# Substitutions in a nanobody against a Pseudomonas DUF1799 protein

The target is a DUF1799 domain-containing protein from Pseudomonas.

Target sequence: MTLDDIEVEEVEVWPDAWLGFCLFESLGTQWRLGPGGPSGLDYTAIPVAADMLGIKRRKLADLFPDLRIMEHEALAVMAEAAE

Starting nanobody, numbered sequentially along the chain: QVQLVESGGGLVQTGDSLRLSCAASGRTSSIRAMGWFRQAPGKERELVAAISRDGIITYYADFAKGRFTISRDNAKNMLYLRMSSLKPEDTAVYYCAANSLERDGGKPKYKNYWGQGTQVTVSS

A model of the two together, with the target as the first chain:
Amino acid sequence: MTLDDIEVEEVEVWPDAWLGFCLFESLGTQWRLGPGGPSGLDYTAIPVAADMLGIKRRKLADLFPDLRIMEHEALAVMAEAAE
Amino acid sequence: QVQLVESGGGLVQTGDSLRLSCAASGRTSSIRAMGWFRQAPGKERELVAAISRDGIITYYADFAKGRFTISRDNAKNMLYLRMSSLKPEDTAVYYCAANSLERDGGKPKYKNYWGQGTQVTVSS
Repeated sequence: MTLDDIEVEEVEVWPDAWLGFCLFESLGTQWRLGPGGPSGLDYTAIPVAADMLGIKRRKLADLFPDLRIMEHEALAVMAEAAE
Repeated sequence: QVQLVESGGGLVQTGDSLRLSCAASGRTSSIRAMGWFRQAPGKERELVAAISRDGIITYYADFAKGRFTISRDNAKNMLYLRMSSLKPEDTAVYYCAANSLERDGGKPKYKNYWGQGTQVTVSS
């Protein structure tokens, strides 16, 4: 291994599922509220959160379906806790 | 800076249970999401499970659902993975991971950290 090979370690790749989970978690204060409690994430916060996570726009589009799944699951969990 | 140290791996038989632990140190108050990854020889590292800071939201890969349980104890800065009904295909190095909200030149930025890994070997 050469010195050039050693310098490549900066190109760590994190799986989409992890990046999506981190993005979802970073939005924890951005829930829209309805009459029965949280109704969904405030999607206008997503670009700022993604920038702080280093997630590029193309990658963000790839992660959006995962974010929707996690949002749905979170709403279900919060609804159960309110019972 | 965050340091993560895994423990609890070992050699077990098919059908056994095993609990992995991960101790976080350093700037632990900045840690947000945490998770477990695994990597078998010659394969890509894959996400096993993740848990939000408050512990309310979890994620499990399909192969882990119903067999593995992620949990965390923020007071002790510990992350756990309880694995049951282990199979030979679960043989891998298991890594603790954390997402941390830190300041880079005064600006908030997220950073991801790995531990060094702990070997789990499941014999048939």

All structures and binding effects described here are computed, and none has been measured.

## Trial 1: M34F/Y59F/N99Q

Binder M34 grazes target W18, Y59 rests on target A17 and F21, and N99 meets target C22. The variant is less likely to bind than the starting design, by the model. It has no reliable pose, so contacts cannot explain the loss, and the start remains the current lead.

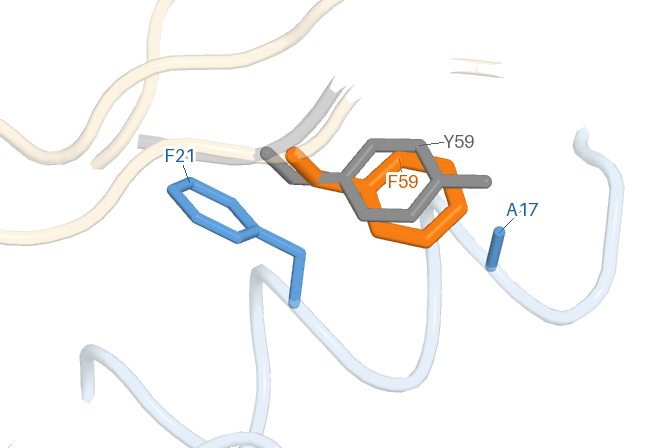
Y59F beside target A17 and F21, with the old side chain gray, the new one orange and target residues blue. Throughout, dashed lines are the polar contacts of just the one model drawn; the text counts only contacts that most of the models share.

## Trial 2: R32G/N99H

In the binder, R32 forms a salt bridge with target E25 and N99 touches target C22. This pair is computed to be unfavorable. H99 adds target W18, but G32 makes no steady contact and binder Y110 loses its backbone hydrogen bond to target M52. The lost polar links may outweigh the added packing.

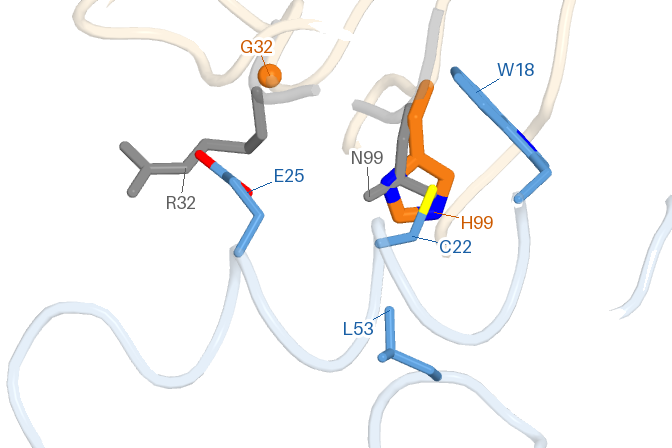
N99H and R32G with target W18, C22, E25 and L53.

## Trial 3: G35K/I56Y/K109G

These binder residues only brush the target: G35 at W18, I56 at V77, and K109 at D51 and M52. By the model, the variant is far less likely to bind. No dependable pose emerges, though a long, charged lysine plausibly fits poorly where glycine sat beside target W18.

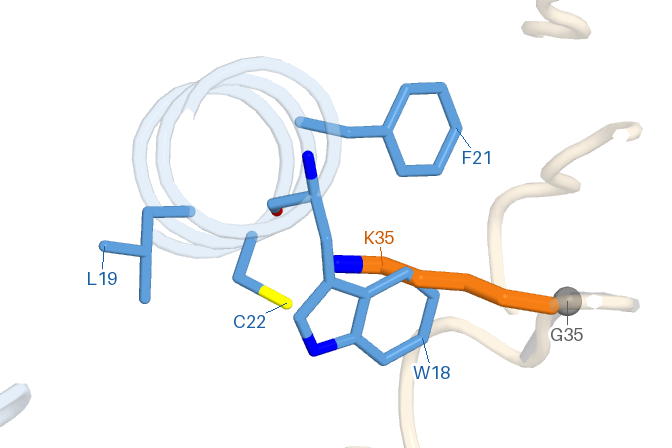
G35K overlaid on the current lead's pose, with target W18, L19, F21 and C22.

## Trial 4: N99F/Y110W/N112V

In the binder's CDR3, N99 touches target C22, while Y110 lies against target S26, M52 and L53, with a backbone hydrogen bond to M52. N112 contacts target W14 and W18 and hydrogen-bonds to W18. The set is computed to be unfavorable. F99 adds target W18 and L53, but both hydrogen bonds vanish and binder A97 leaves the two tryptophans. Valine has no polar group to replace asparagine's, which may contribute.

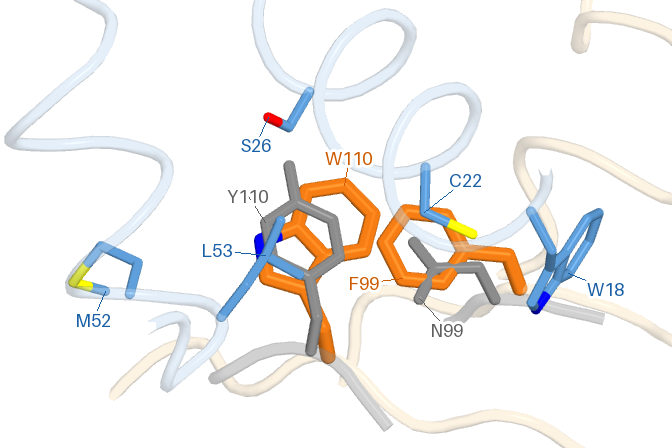
Y110W and N99F with target W18, C22, S26, M52 and L53.

## Trial 5: N99Y/Y110V

Binder N99, at target C22, gains a ring, while Y110, spanning target S26, M52 and L53, loses one. The result is less likely to bind, by the model. Y99 extends to target E25 and L53, but V110 keeps only L53 and loses the backbone bond. Valine is probably too short to cover this patch.

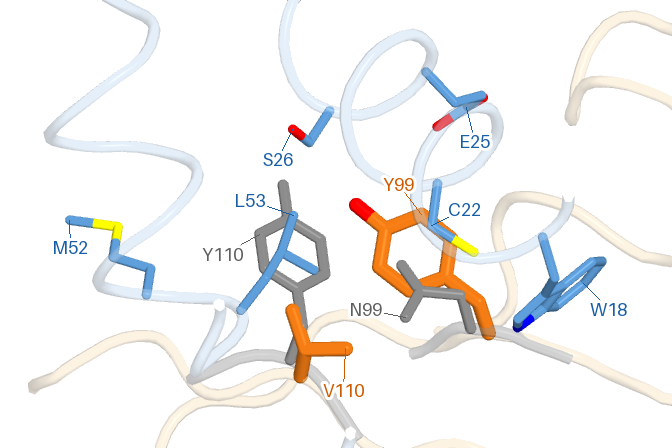
N99Y and Y110V with target W18, C22, E25, S26, M52 and L53.

## Trial 6: R32L/S52Q/L101V

Binder R32 and S52 both meet target E25, and L101 skims target M52. These substitutions are computed to be unfavorable. Q52 hydrogen-bonds to E25 and reaches target F21 and F24, L32 merely rests against E25, and V101 has no steady contact. A neutral hydrogen bond may be a poor trade for the salt bridge.

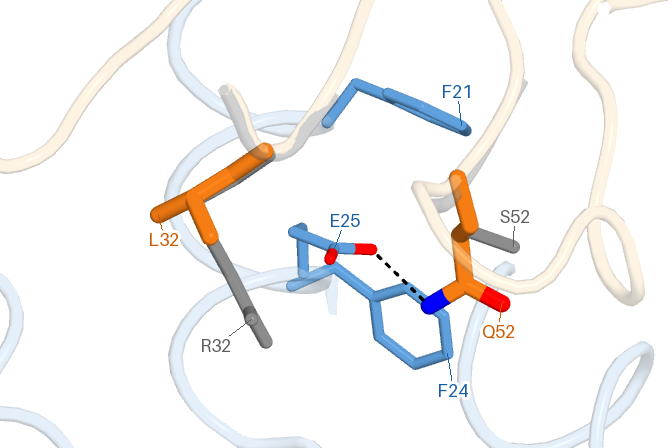
S52Q and R32L with target F21, F24 and E25.

## Trial 7: A33P/I51L/Y113G

Binder A33 sits against target F21 and E25, while I51 and Y113 graze target F21 and W14, respectively. By the model, this variant is less likely to bind. P33 adds target C22, and binder Y110 slips off target S26. These small shifts explain little, and the cost could lie within the nanobody's fold.

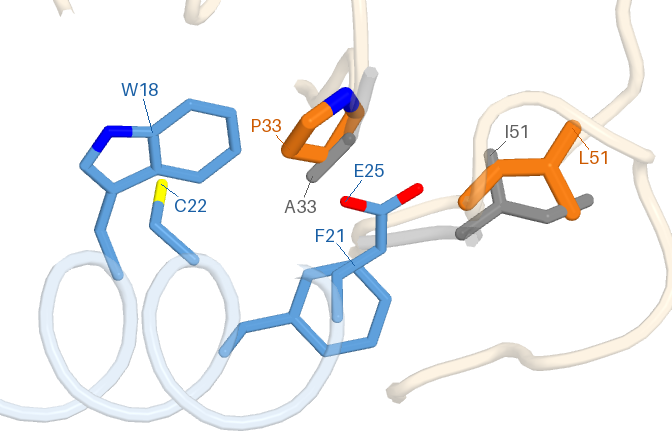
A33P and I51L with target W18, F21, C22 and E25.

## Trial 8: I56F/N99W

Binder I56 lightly touches target V77, and N99 contacts target C22. Placing aromatics at both is computed to be unfavorable. W99 spreads over target W14, W18, C22 and L53, and the pose shifts. Binder Y59 gains target M70 and K65 pairs with target E73, but F37 and A97 lose tryptophan contacts. The large indole may displace the nanobody.

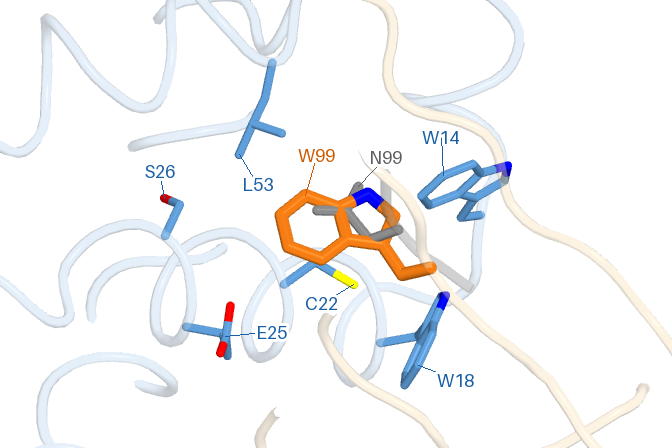
N99W with target W14, W18, C22, E25, S26 and L53.

## Trial 9: A33P/A97I/N112H

Binder A33 touches target F21 and E25. A97 and N112 both contact target W14 and W18, with N112 hydrogen-bonding to W18. The variant is more likely to bind, by the model, and becomes the current lead.

P33 now covers target W18, F21, C22 and E25. I97 offers the tryptophans more hydrophobic surface, and H112 supplies a ring while preserving the hydrogen bond. Binder N99 gains W18, although F37 loses it and target P15. A snugger fit around W18 is a plausible reason, but no single substitution can take the credit.

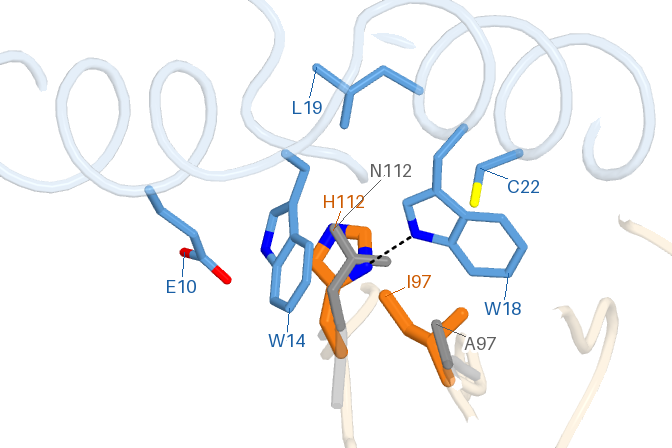
N112H and A97I with target E10, W14, W18, L19 and C22.

## Trial 10: P33A/I97A/Y110W

Binder P33, on target W18, F21, C22 and E25, and I97, on the target tryptophans, revert to alanine. Y110, at target S26, M52 and L53, grows larger. The combination is computed to be unfavorable. A33 keeps only F21, W110 keeps only L53, and binder H112 packs less against W18. Thinner packing and the lost backbone bond to M52 probably both matter.

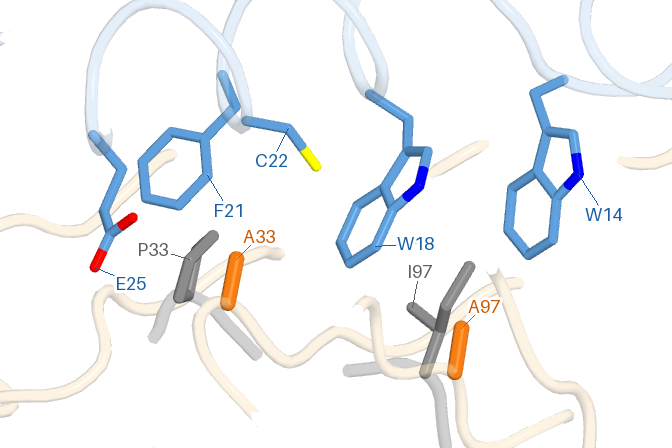
P33A and I97A with target W14, W18, F21, C22 and E25.

## Trial 11: R53Q/A98W/K109V

Binder R53 makes a backbone hydrogen bond to target E25. A98 grazes target W18, and K109 grazes target E7 and M52. By the model, the variant is less likely to bind than the current lead. Q53 preserves the bond and W98 and V109 stay marginal, while binder R45 and K107 gain polar links to target V13 and D51. The contacts do not explain the decline.

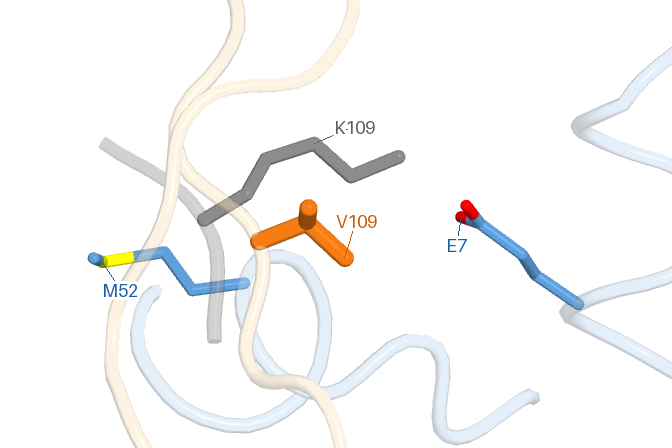
K109V with target E7 and M52.

## Trial 12: M34I/N99R

Binder M34 brushes target W18, and N99 lies against target W18 and C22. This pair is computed to be unfavorable. I34 packs against W18, and R99 forms a salt bridge with target E25 and hydrogen bonds to target S26 and the C22 backbone. However, binder P33 loses target W18, F21 and C22, suggesting that the new links cost useful hydrophobic packing.

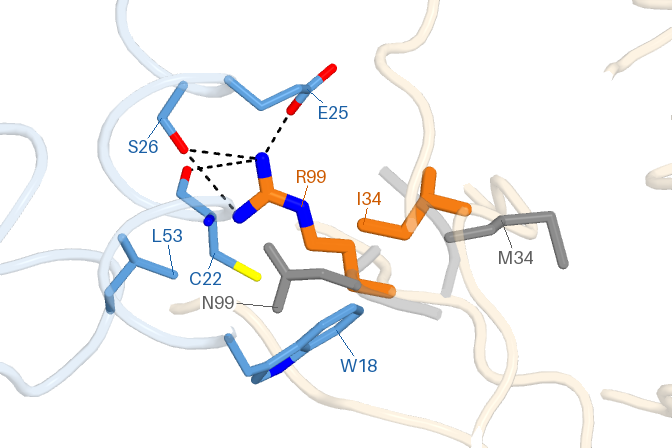
N99R and M34I with target W18, C22, E25, S26 and L53.

## Trial 13: Y59M/Y110H

Two binder tyrosines change: Y59, on target A17 and F21, and Y110, on target S26, M52 and L53. The variant is less likely to bind, by the model. M59 keeps both partners, and H110 retains the backbone bond but loses S26. Tyrosine's broad ring may fill one or both sites better.

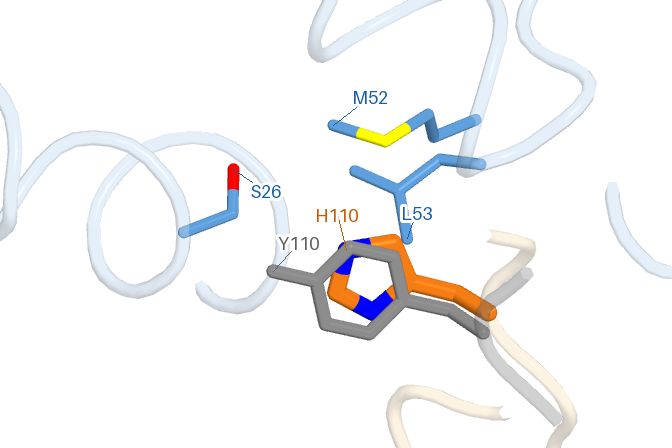
Y110H with target S26, M52 and L53.

## Trial 14: A50L/S52W/I57W

In the binder's CDR2, A50 contacts target W18 and F21, S52 skims target F21 and E25, and I57 lies on target F21, F24, A74 and V77. Enlarging all three is computed to be strongly unfavorable. W52 reaches target F24 and G28, and W57 trades F21 for target E73. Binder L47 loses W18 and R53 loses its bond to E25, which suggests crowding.

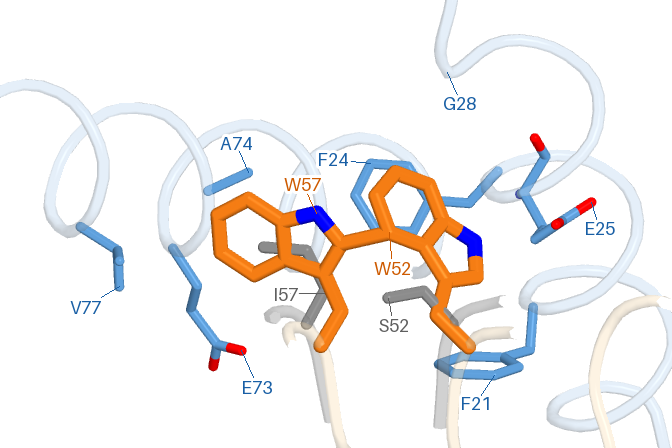
I57W and S52W with target F21, F24, E25, G28, E73, A74 and V77.

## Trial 15: N99F/Y110L

Binder N99 touches target W18 and C22, and Y110 covers target S26, M52 and L53. By the model, this variant is far less likely to bind. Without a trustworthy pose the cause is uncertain, though earlier variants changing both positions also fell short.

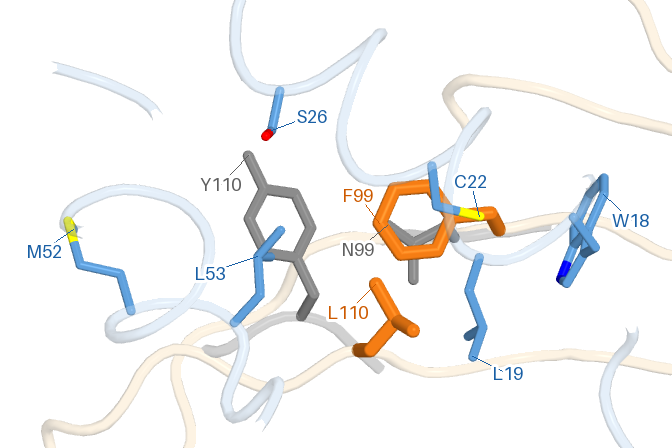
N99F and Y110L with target W18, L19, C22, S26, M52 and L53.

## Trial 16: I97L/Y110R

Binder I97 rests on target W14 and W18, and Y110 on target S26, M52 and L53. The substitutions are computed to be unfavorable. L97 keeps both tryptophans, while R110 keeps the backbone bond, pairs with target E25 and hydrogen-bonds to S26. Binder N99 loses W18. Side-chain shape may matter more here than extra polar links.

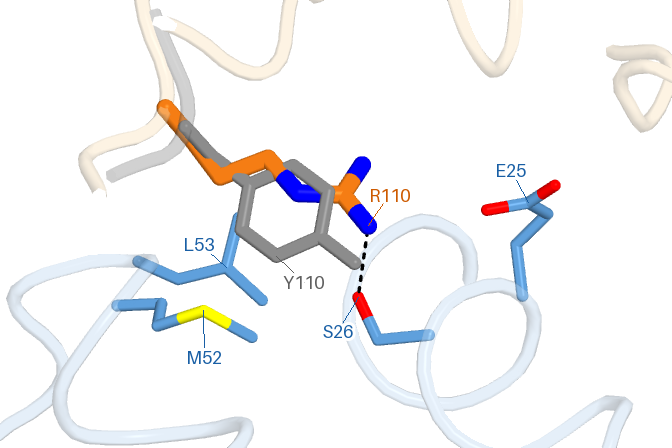
Y110R with target E25, S26, M52 and L53.

## Trial 17: I51F/Y59V/I97S

Binder I51 grazes target F21, Y59 contacts target A17 and F21, and I97 meets target W14 and W18. The variant is much less likely to bind, by the model. Its pose is unresolved, but shrinking positions 59 and 97 plausibly removes cover from the target's aromatic residues.

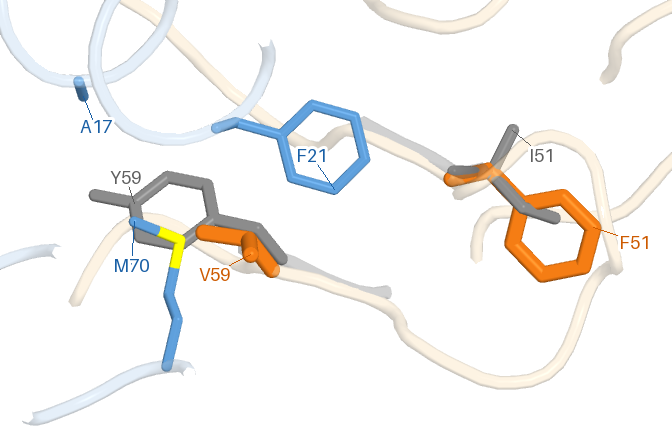
Y59V and I51F with target A17, F21 and M70.

## Trial 18: R53Q/I57F

Binder R53 makes its backbone hydrogen bond to target E25, and I57 lies on target F21, F24, A74 and V77. This pair is computed to be favorable and becomes the current lead. Q53 keeps the bond, and F57 gives up F21 but reaches target M78. Phenylalanine likely suits this hydrophobic patch, although neither substitution is tested alone.

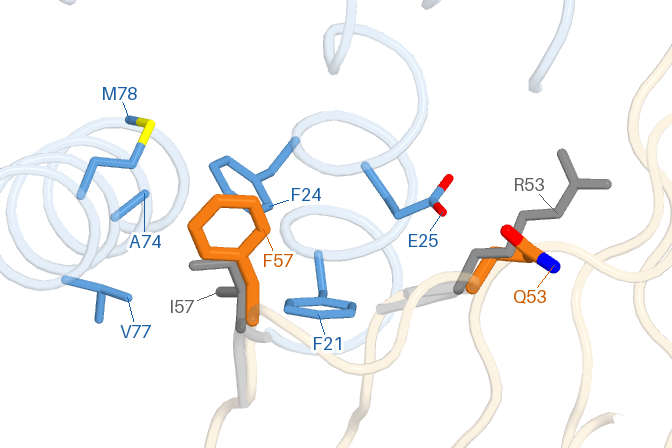
I57F and R53Q with target F21, F24, E25, A74, V77 and M78.

## The final design

The best design overall carries A33P/R53Q/I57F/A97I/N112H. By the model, it is far more likely to bind than the start, and its interface is predicted with moderate confidence.

Final sequence: QVQLVESGGGLVQTGDSLRLSCAASGRTSSIRPMGWFRQAPGKERELVAAISQDGIFTYYADFAKGRFTISRDNAKNMLYLRMSSLKPEDTAVYYCIANSLERDGGKPKYKHYWGQGTQVTVSS

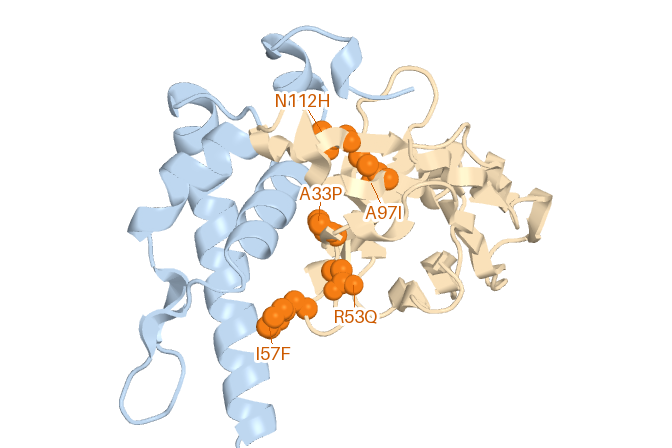
The final complex, with the target pale blue, the binder pale orange and side chains that differ from the start as orange spheres.

## What this target wants from a binder

The predictions favor close hydrophobic packing around target W14, W18 and F21. Binder I97 and H112 meet both tryptophans, with H112 also hydrogen-bonding to W18, and framework F37, R45, L47 and W114 surround them. Compact P33 and A50 lie against W18 and F21, and aromatic Y59 covers target A17, F21 and M70.

On one flank, the model favors binder F57 against target F24, A74, V77 and M78. On the other, it favors Y110 across target S26, M52 and L53, with its backbone bond to M52. Target E25 appears best served by a positive R32, a small S52 and the backbone bond from position 53.

The predictions argue against enlarging binder N99, replacing Y59 or Y110, removing the charge at R32, or adding bulk at positions 50, 52 and 57 together. Because substitutions always come in groups, these are patterns rather than isolated effects. Added contacts often fail to improve predicted binding when existing packing or hydrogen bonds are lost.